# Redesigning a nanobody against a bacterial transposase domain

The starting design was a 114-residue nanobody aimed at a largely helical site on a bacterial transposase IS111A/IS1328/IS1533 N-terminal domain-containing protein.

Target sequence: MRKQANTKKDRATARDIILISKIYQSFEALEETLGKLKLEEPLFITHVAKKSFAEIIFKNIDEAEQKKLQEECRKKLN

Starting nanobody: QVQLQESGGGLVQAGGSLRLSCAASGSIERIKNIGWYRQAPGKQREFVAISYTGSAAYAGSVKGRFTISRDNAKNTVYLQMNSLEPEDTAVYYCNVFIGFQEYWGQGTQVTVSA

Predicted complex (target, then binder):
Amino acid sequence: MRKQANTKKDRATARDIILISKIYQSFEALEETLGKLKLEEPLFITHVAKKSFAEIIFKNIDEAEQKKLQEECRKKLN
Amino acid sequence: QVQLQESGGGLVQAGGSLRLSCAASGSIERIKNIGWYRQAPGKQREFVAISYTGSAAYAGSVKGRFTISRDNAKNTVYLQMNSLEPEDTAVYYCNVFIGFQEYWGQGTQVTVSA
């Protein structure tokens, strides 16, 4: 849930960071499943899509939000 | 945060073999995917292989000739390259994409002579 804000960047919330992290993790889960099925082309396409998603997201958030997103993703990897 | 170092490149005759290594530092069990890319002079960097825990994927041009493997205890990924062809000549880079960041090694040159 986002608060009303005066700028685009003020609208990012902890909830948004968590949801974006979940999307990223869904890409990783899909990659892992496709790998287990030996579906090599879909696996590579999914990997590229994950990278493109992540790059686009990063371009549109500030450094503080970038760090928080990286930190959230690292917690989930443990 | 992740540092990658390739090794094992060199000059080899067509039909020969090389084994590349990519050593990673940092939080290693959390690196789900490690890949190899290559770039020949005047060409764009292209995908070669990617290793996931328990699986791998390969570019069609190297399938059956190249094998990626990993040693999680040593934080190292290997690319075994067999039946090398002159068209495999390139700088080979290992790559990790983790936590919204992409990491590349410095590259190792592989040259396959006819």

All structures and binding outcomes here were computed, not measured in the lab. Residues are numbered sequentially along each chain, without an antibody numbering scheme.

The binder's CDR3 loop set Phe100 among the target's Tyr24, Phe53, Ala54, Ile57, Phe58, Leu69 and Cys73, while its Glu102 formed a salt bridge with target Lys51. CDR2 lay along the target's Glu31, Gly35, Glu40, Leu43 and His47, and framework Phe47 rested on target Phe44.

## 1. Y58R + F100Y + E102M

The predicted verdict on Y58R + F100Y + E102M was essentially unchanged binding. Binder Arg58 gained a salt bridge to target Glu40, while Met102 traded the bridge to target Lys51 for packing. Tyr100, more polar than phenylalanine, kept only Tyr24, Phe58 and Leu69 as target partners. Gains and losses may have cancelled, and the starting design was retained.

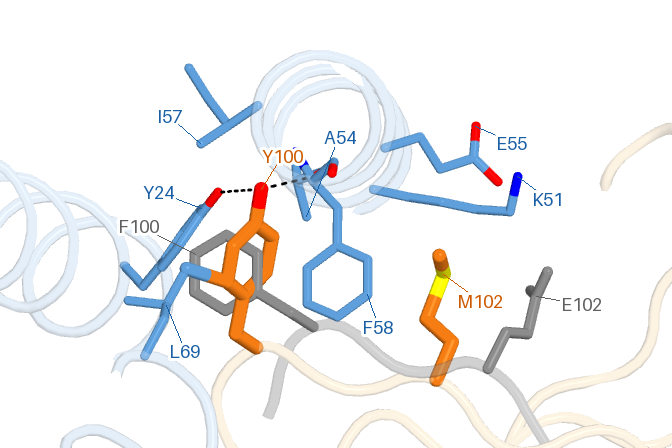
F100Y and E102M near target Tyr24, Lys51, Glu55 and Phe58, with old side chains gray, new ones orange and target residues blue. The close-ups each come from a single predicted structure, whose polar contacts are dashed; only those that persist from model to model count as bonds in the text.

## 2. Q101Y

Relative to the starting design, Q101Y gave a roughly equivalent predicted binder. The tyrosine leaned on target Gln70 as the glutamine had, so the ring found no new partner. It was not kept.

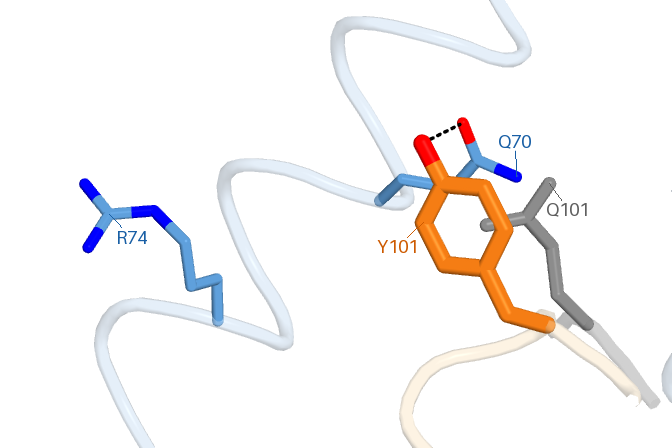
Q101Y beside target Gln70 and Arg74.

## 3. G99Y

Modelled engagement of the target strengthened with G99Y. Glycine had offered only a backbone hydrogen bond to target Tyr24. Tyrosine preserved it, added another to Gln70, and laid its ring against the target's Cys73, Arg74 and Leu77. Covering that surface probably outweighed the contacts lost by binder Ile98 and Gln101. This became the best design so far.

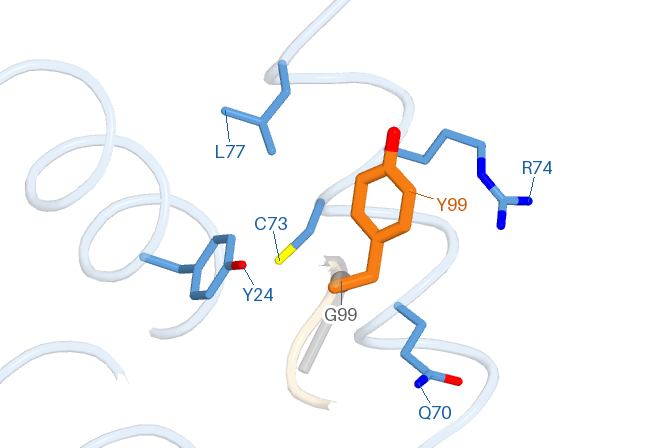
G99Y among target Tyr24, Gln70, Cys73, Arg74 and Leu77.

## 4. I50T + Y52H + F100L

For I50T + Y52H + F100L, predicted affinity was lower than for the best design so far. The mutant could not be placed reliably, leaving its new contacts unknown. It shrank binder residues that had covered the target's Phe44, Leu43 and hydrophobic pocket around Phe58, but no single mutation could be blamed. It was discarded.

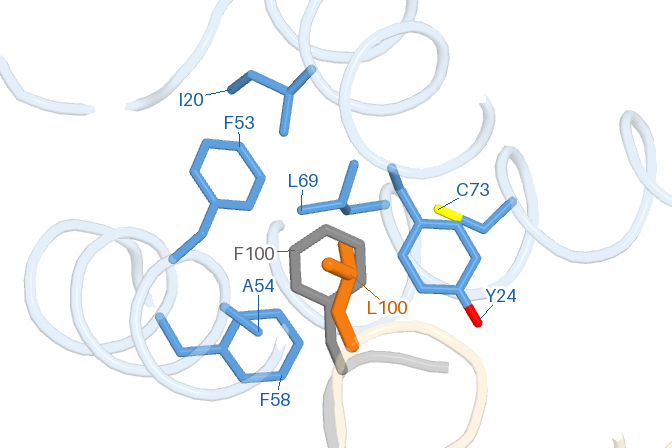
F100L with target Ile20, Tyr24, Phe53, Phe58 and Leu69.

## 5. N33Q

N33Q was expected to bind about as well as the best design so far. The longer amide exchanged packing on target His47 for hydrogen bonds to target Glu31 and Lys50. Such bonds compete with water, which may explain the even trade. Asn33 stayed.

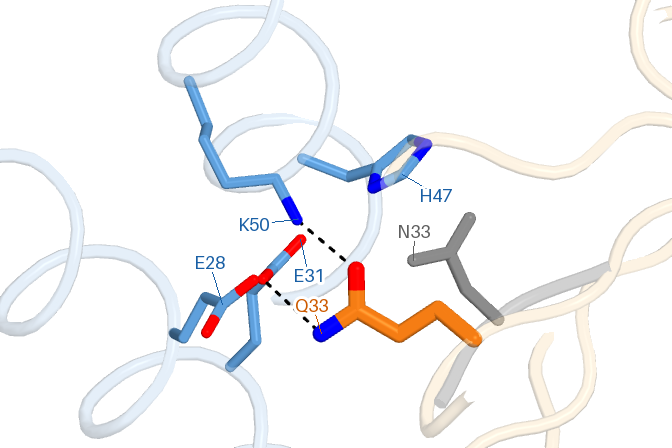
N33Q near target Glu31, His47 and Lys50.

## 6. T53R + S55V + A57H

T53R + S55V + A57H registered a predicted gain in affinity. Binder Arg53 reached an acidic patch where threonine had made no lasting contact, forming a salt bridge with target Glu28 and packing on Glu31 and Glu32. Val55 extended serine's contact with target Gly35 to Lys38, Glu40 and Leu43. His57 went beyond alanine's packing on target Glu40, hydrogen-bonding to it and touching Phe44. Any of these could have helped, and all three were carried forward.

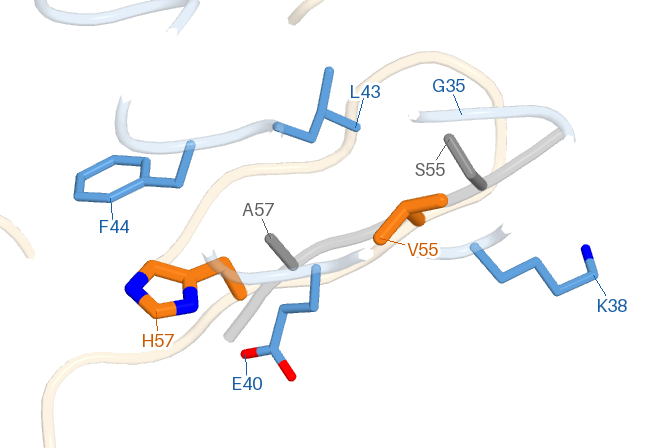
S55V and A57H against target Gly35, Lys38, Glu40, Leu43 and Phe44.

## 7. R30G

The computed verdict on R30G was little change in binding. Binder Arg30 no longer held a steady target contact, and glycine made none either, so there was apparently little to lose. The mutant was set aside.

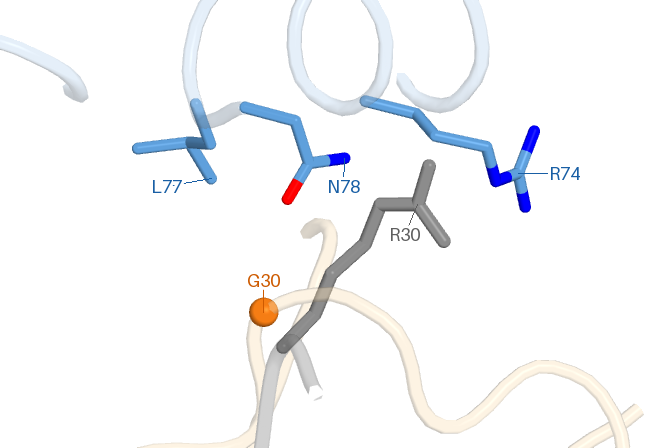
R30G with target Arg74, Leu77 and Asn78.

## 8. Y52T

Compared with the best design so far, Y52T made a far better predicted binder. Tyrosine had hydrogen-bonded to target Glu31 and packed on it, Leu43 and His47. Threonine touched only Leu43, while binder Arg53 gained a salt bridge to Glu31. The bulky tyrosine may have crowded this spot, although the contacts alone did not explain so large a gain. Thr52 was adopted.

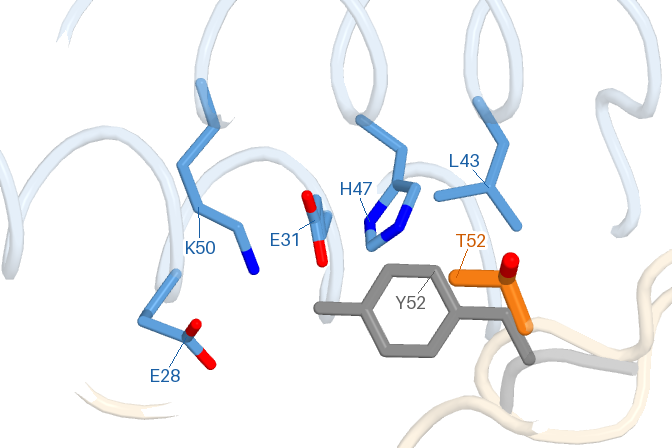
Y52T near target Glu31, Leu43 and His47.

## 9. F100M

Predicted engagement weakened with F100M. Methionine stayed in the target's pocket but lost Ile20 and Cys73, and binder Phe97 came off target Tyr24. A flexible chain probably filled the space less completely than a flat ring, despite being hydrophobic. Phe100 stayed.

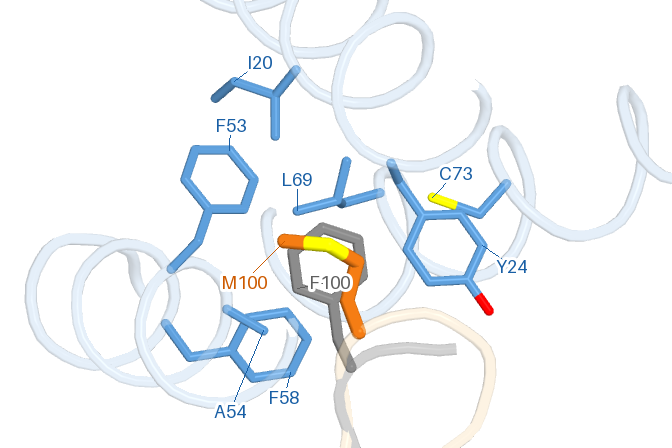
F100M among target Ile20, Tyr24, Phe53, Phe58 and Cys73.

## 10. R53L + H57G + Y99F

With R53L + H57G + Y99F, computed affinity was far lower, and no dependable binding arrangement emerged. The binder gave up the charge that paired with target Glu28 and Glu31, the histidine that held target Glu40 and Phe44, and the hydroxyl of Tyr99. Their separate costs could not be resolved, and none was kept.

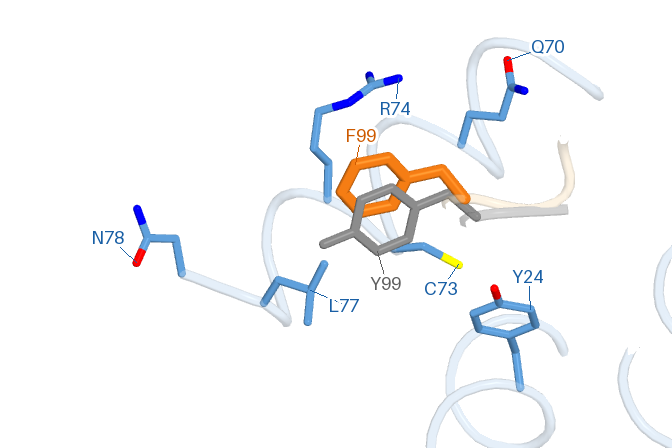
Y99F with target Tyr24, Gln70, Arg74 and Asn78.

## 11. A56I + F100W + E102Q

A56I + F100W + E102Q was expected to bind far worse than the best design so far. Binder Ile56, like alanine, only grazed target Glu40. Trp100 lost the target's Ile20, Phe53, Ala54, Ile57 and Leu69, suggesting it was too large to seat properly. Gln102 also gave up the salt bridge to target Lys51, gaining a hydrogen bond to Glu55. Poor pocket fit was a plausible but unisolated cause, and the mutant was dropped.

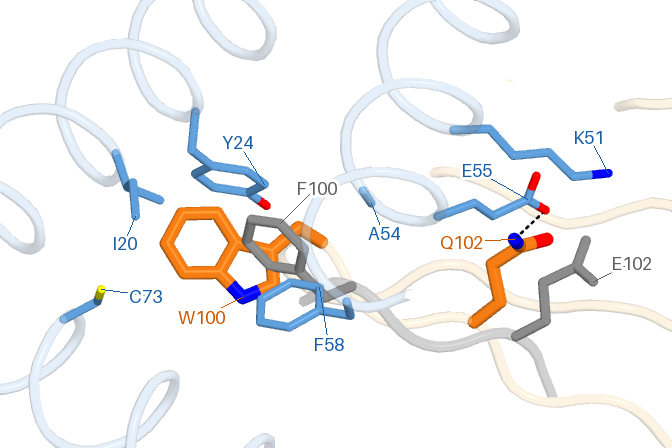
F100W and E102Q near target Tyr24, Lys51, Glu55 and Phe58.

## 12. V55S + H57G + Y99F

V55S + H57G + Y99F registered a large predicted loss of affinity, with no trustworthy placement on the target. Binder Val55 and His57 had covered target Glu40, Leu43 and Phe44. This mutant shared H57G and Y99F with mutant 10 but retained Arg53, so that arginine was not enough to hold the modelled interface. It was discarded.

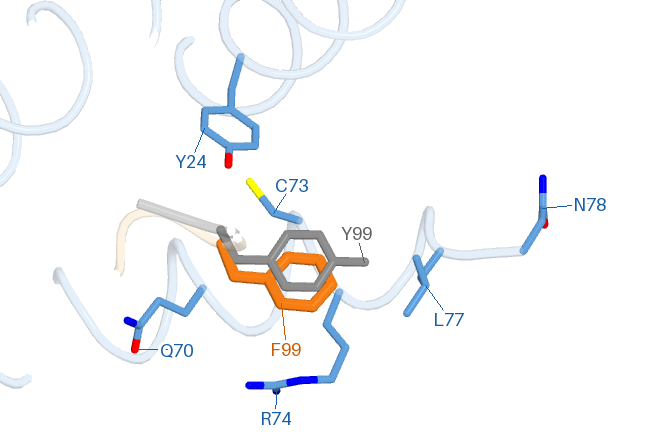
Y99F with target Gln70, Cys73, Leu77 and Asn78.

## 13. E29T + F97L + I98L

The predicted verdict on E29T + F97L + I98L was improved binding. Binder Thr29 gave up a salt bridge to target Arg74, and Leu98, like isoleucine, only brushed the target. Leu97 left target Tyr24 and Ala54, packing on His47 while keeping Lys50 and Lys51. Binder Phe100 gained a backbone hydrogen bond to Tyr24, and Gln101 reached target Phe58. CDR3 may have settled more comfortably, and the three mutations were kept together.

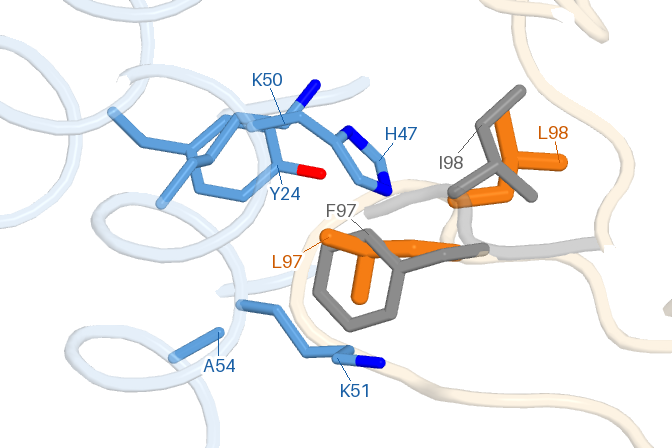
F97L and I98L near target Tyr24, His47, Lys50 and Lys51.

## 14. I28T + R30G + I34M

Relative to the best design so far, I28T + R30G + I34M gave a better predicted binder. The contacts did not explain why: binder positions 28 and 34 had no steady target partner before or after, and Gly30 lost arginine's hydrogen bond to target Asn78. An indirect effect on CDR1 shape was possible. All three were carried forward.

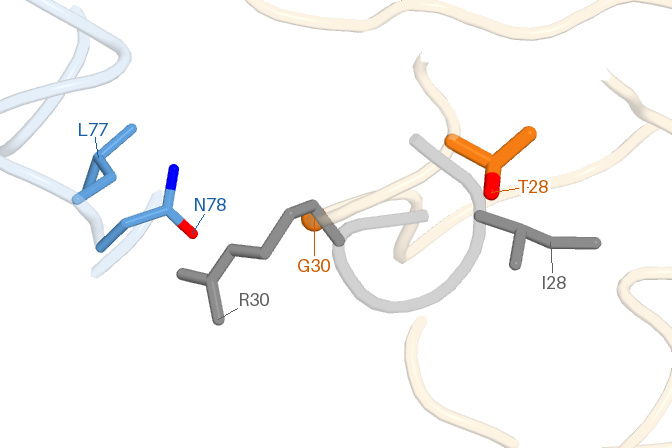
R30G and I28T with target Leu77 and Asn78.

## 15. T52H

Modelled engagement remained about the same with T52H. Histidine added packing on target Glu31 and His47 to that on Leu43, while binder Arg53 lost its bridge to Glu31. That bridge was therefore unlikely to explain threonine's advantage over tyrosine by itself. Being smaller than tyrosine may have mattered more. Thr52 stayed.

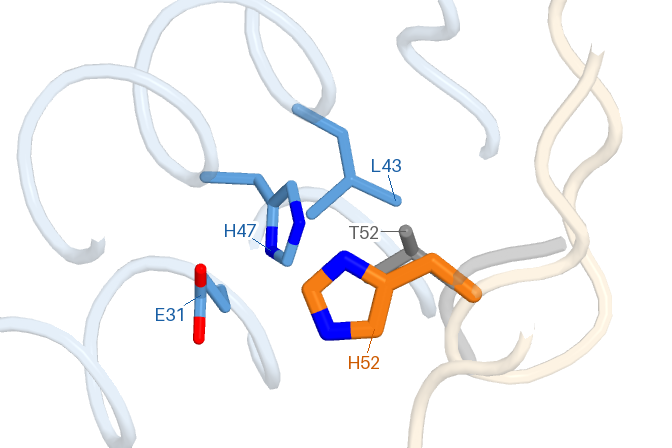
T52H beside target Glu31, Leu43 and His47.

## 16. Y99F

For Y99F alone, predicted affinity was lower. Phenylalanine retained the backbone hydrogen bonds and the packing on target Gln70, Cys73, Arg74 and Leu77. It lost only the hydrogen bond that Tyr99 by then made to target Asn78, suggesting that the hydroxyl contributed beyond the ring. Tyr99 was retained.

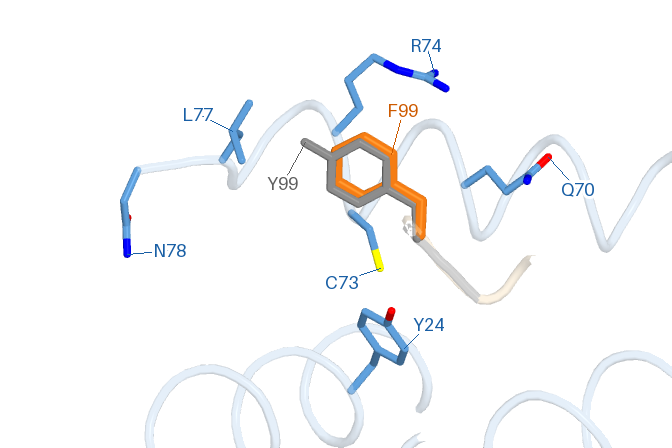
Y99F among target Gln70, Cys73, Arg74, Leu77 and Asn78.

## 17. N33W

N33W was expected to bind worse than the best design so far. Asparagine had simply packed on target His47, whereas tryptophan hydrogen-bonded to Glu31 and His47 and also reached Leu43. However, binder Thr52 lost target Leu43, and Arg53 lost its bonds to target Glu28. The large ring apparently displaced useful neighbors, and Asn33 stayed.

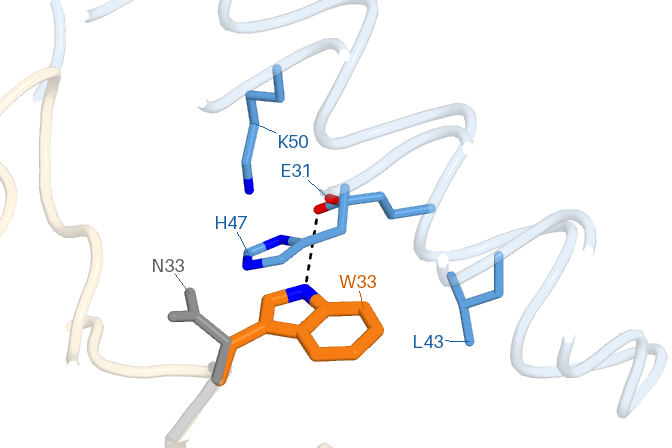
N33W near target Glu31, Leu43, His47 and Lys50.

## What this target wants from a binder

The best design overall was mutant 14, which combined G99Y, T53R + S55V + A57H, Y52T, E29T + F97L + I98L and I28T + R30G + I34M. It was predicted to bind far better than the start, with a confidently modelled interface.

Final nanobody: QVQLQESGGGLVQAGGSLRLSCAASGSTTGIKNMGWYRQAPGKQREFVAISTRGVAHYAGSVKGRFTISRDNAKNTVYLQMNSLEPEDTAVYYCNVLLYFQEYWGQGTQVTVSA

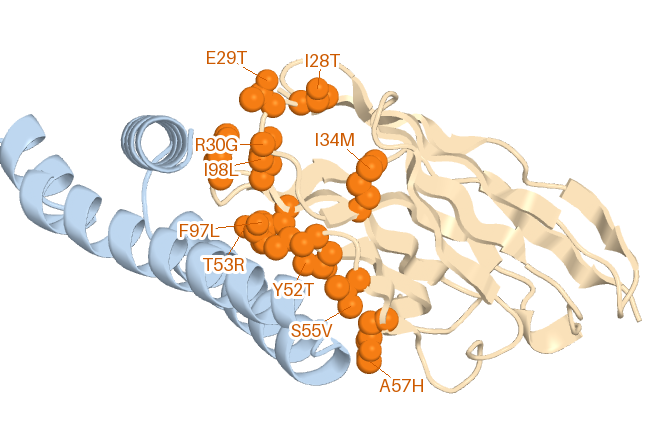
The final complex, with the target pale blue, the binder pale orange and side chains that differ from the start shown as orange spheres.

In CDR3, the predictions favored phenylalanine at binder position 100, filling the target's hydrophobic pocket around Tyr24 and Phe58. They favored tyrosine at 99, with its ring on target Cys73, Arg74 and Leu77 and a hydrogen bond to Asn78. Leu97 against target His47, Lys50 and Lys51 also fitted, though it was never tested alone.

In CDR2, they favored threonine or histidine at binder position 52, next to target Leu43. As a group, they also favored a positive Arg53 facing target Glu28 and Glu31, a small hydrophobic Val55 near target Leu43, and a hydrogen-bonding His57 at target Glu40 and Phe44.

The predictions argued against tryptophan at binder position 33, tyrosine at 52, phenylalanine at 99 and methionine at 100. Leucine or tryptophan at 100 and glycine at 57 were also suspect, although tried only in combinations. Extra contacts were not enough when a side chain displaced its neighbors.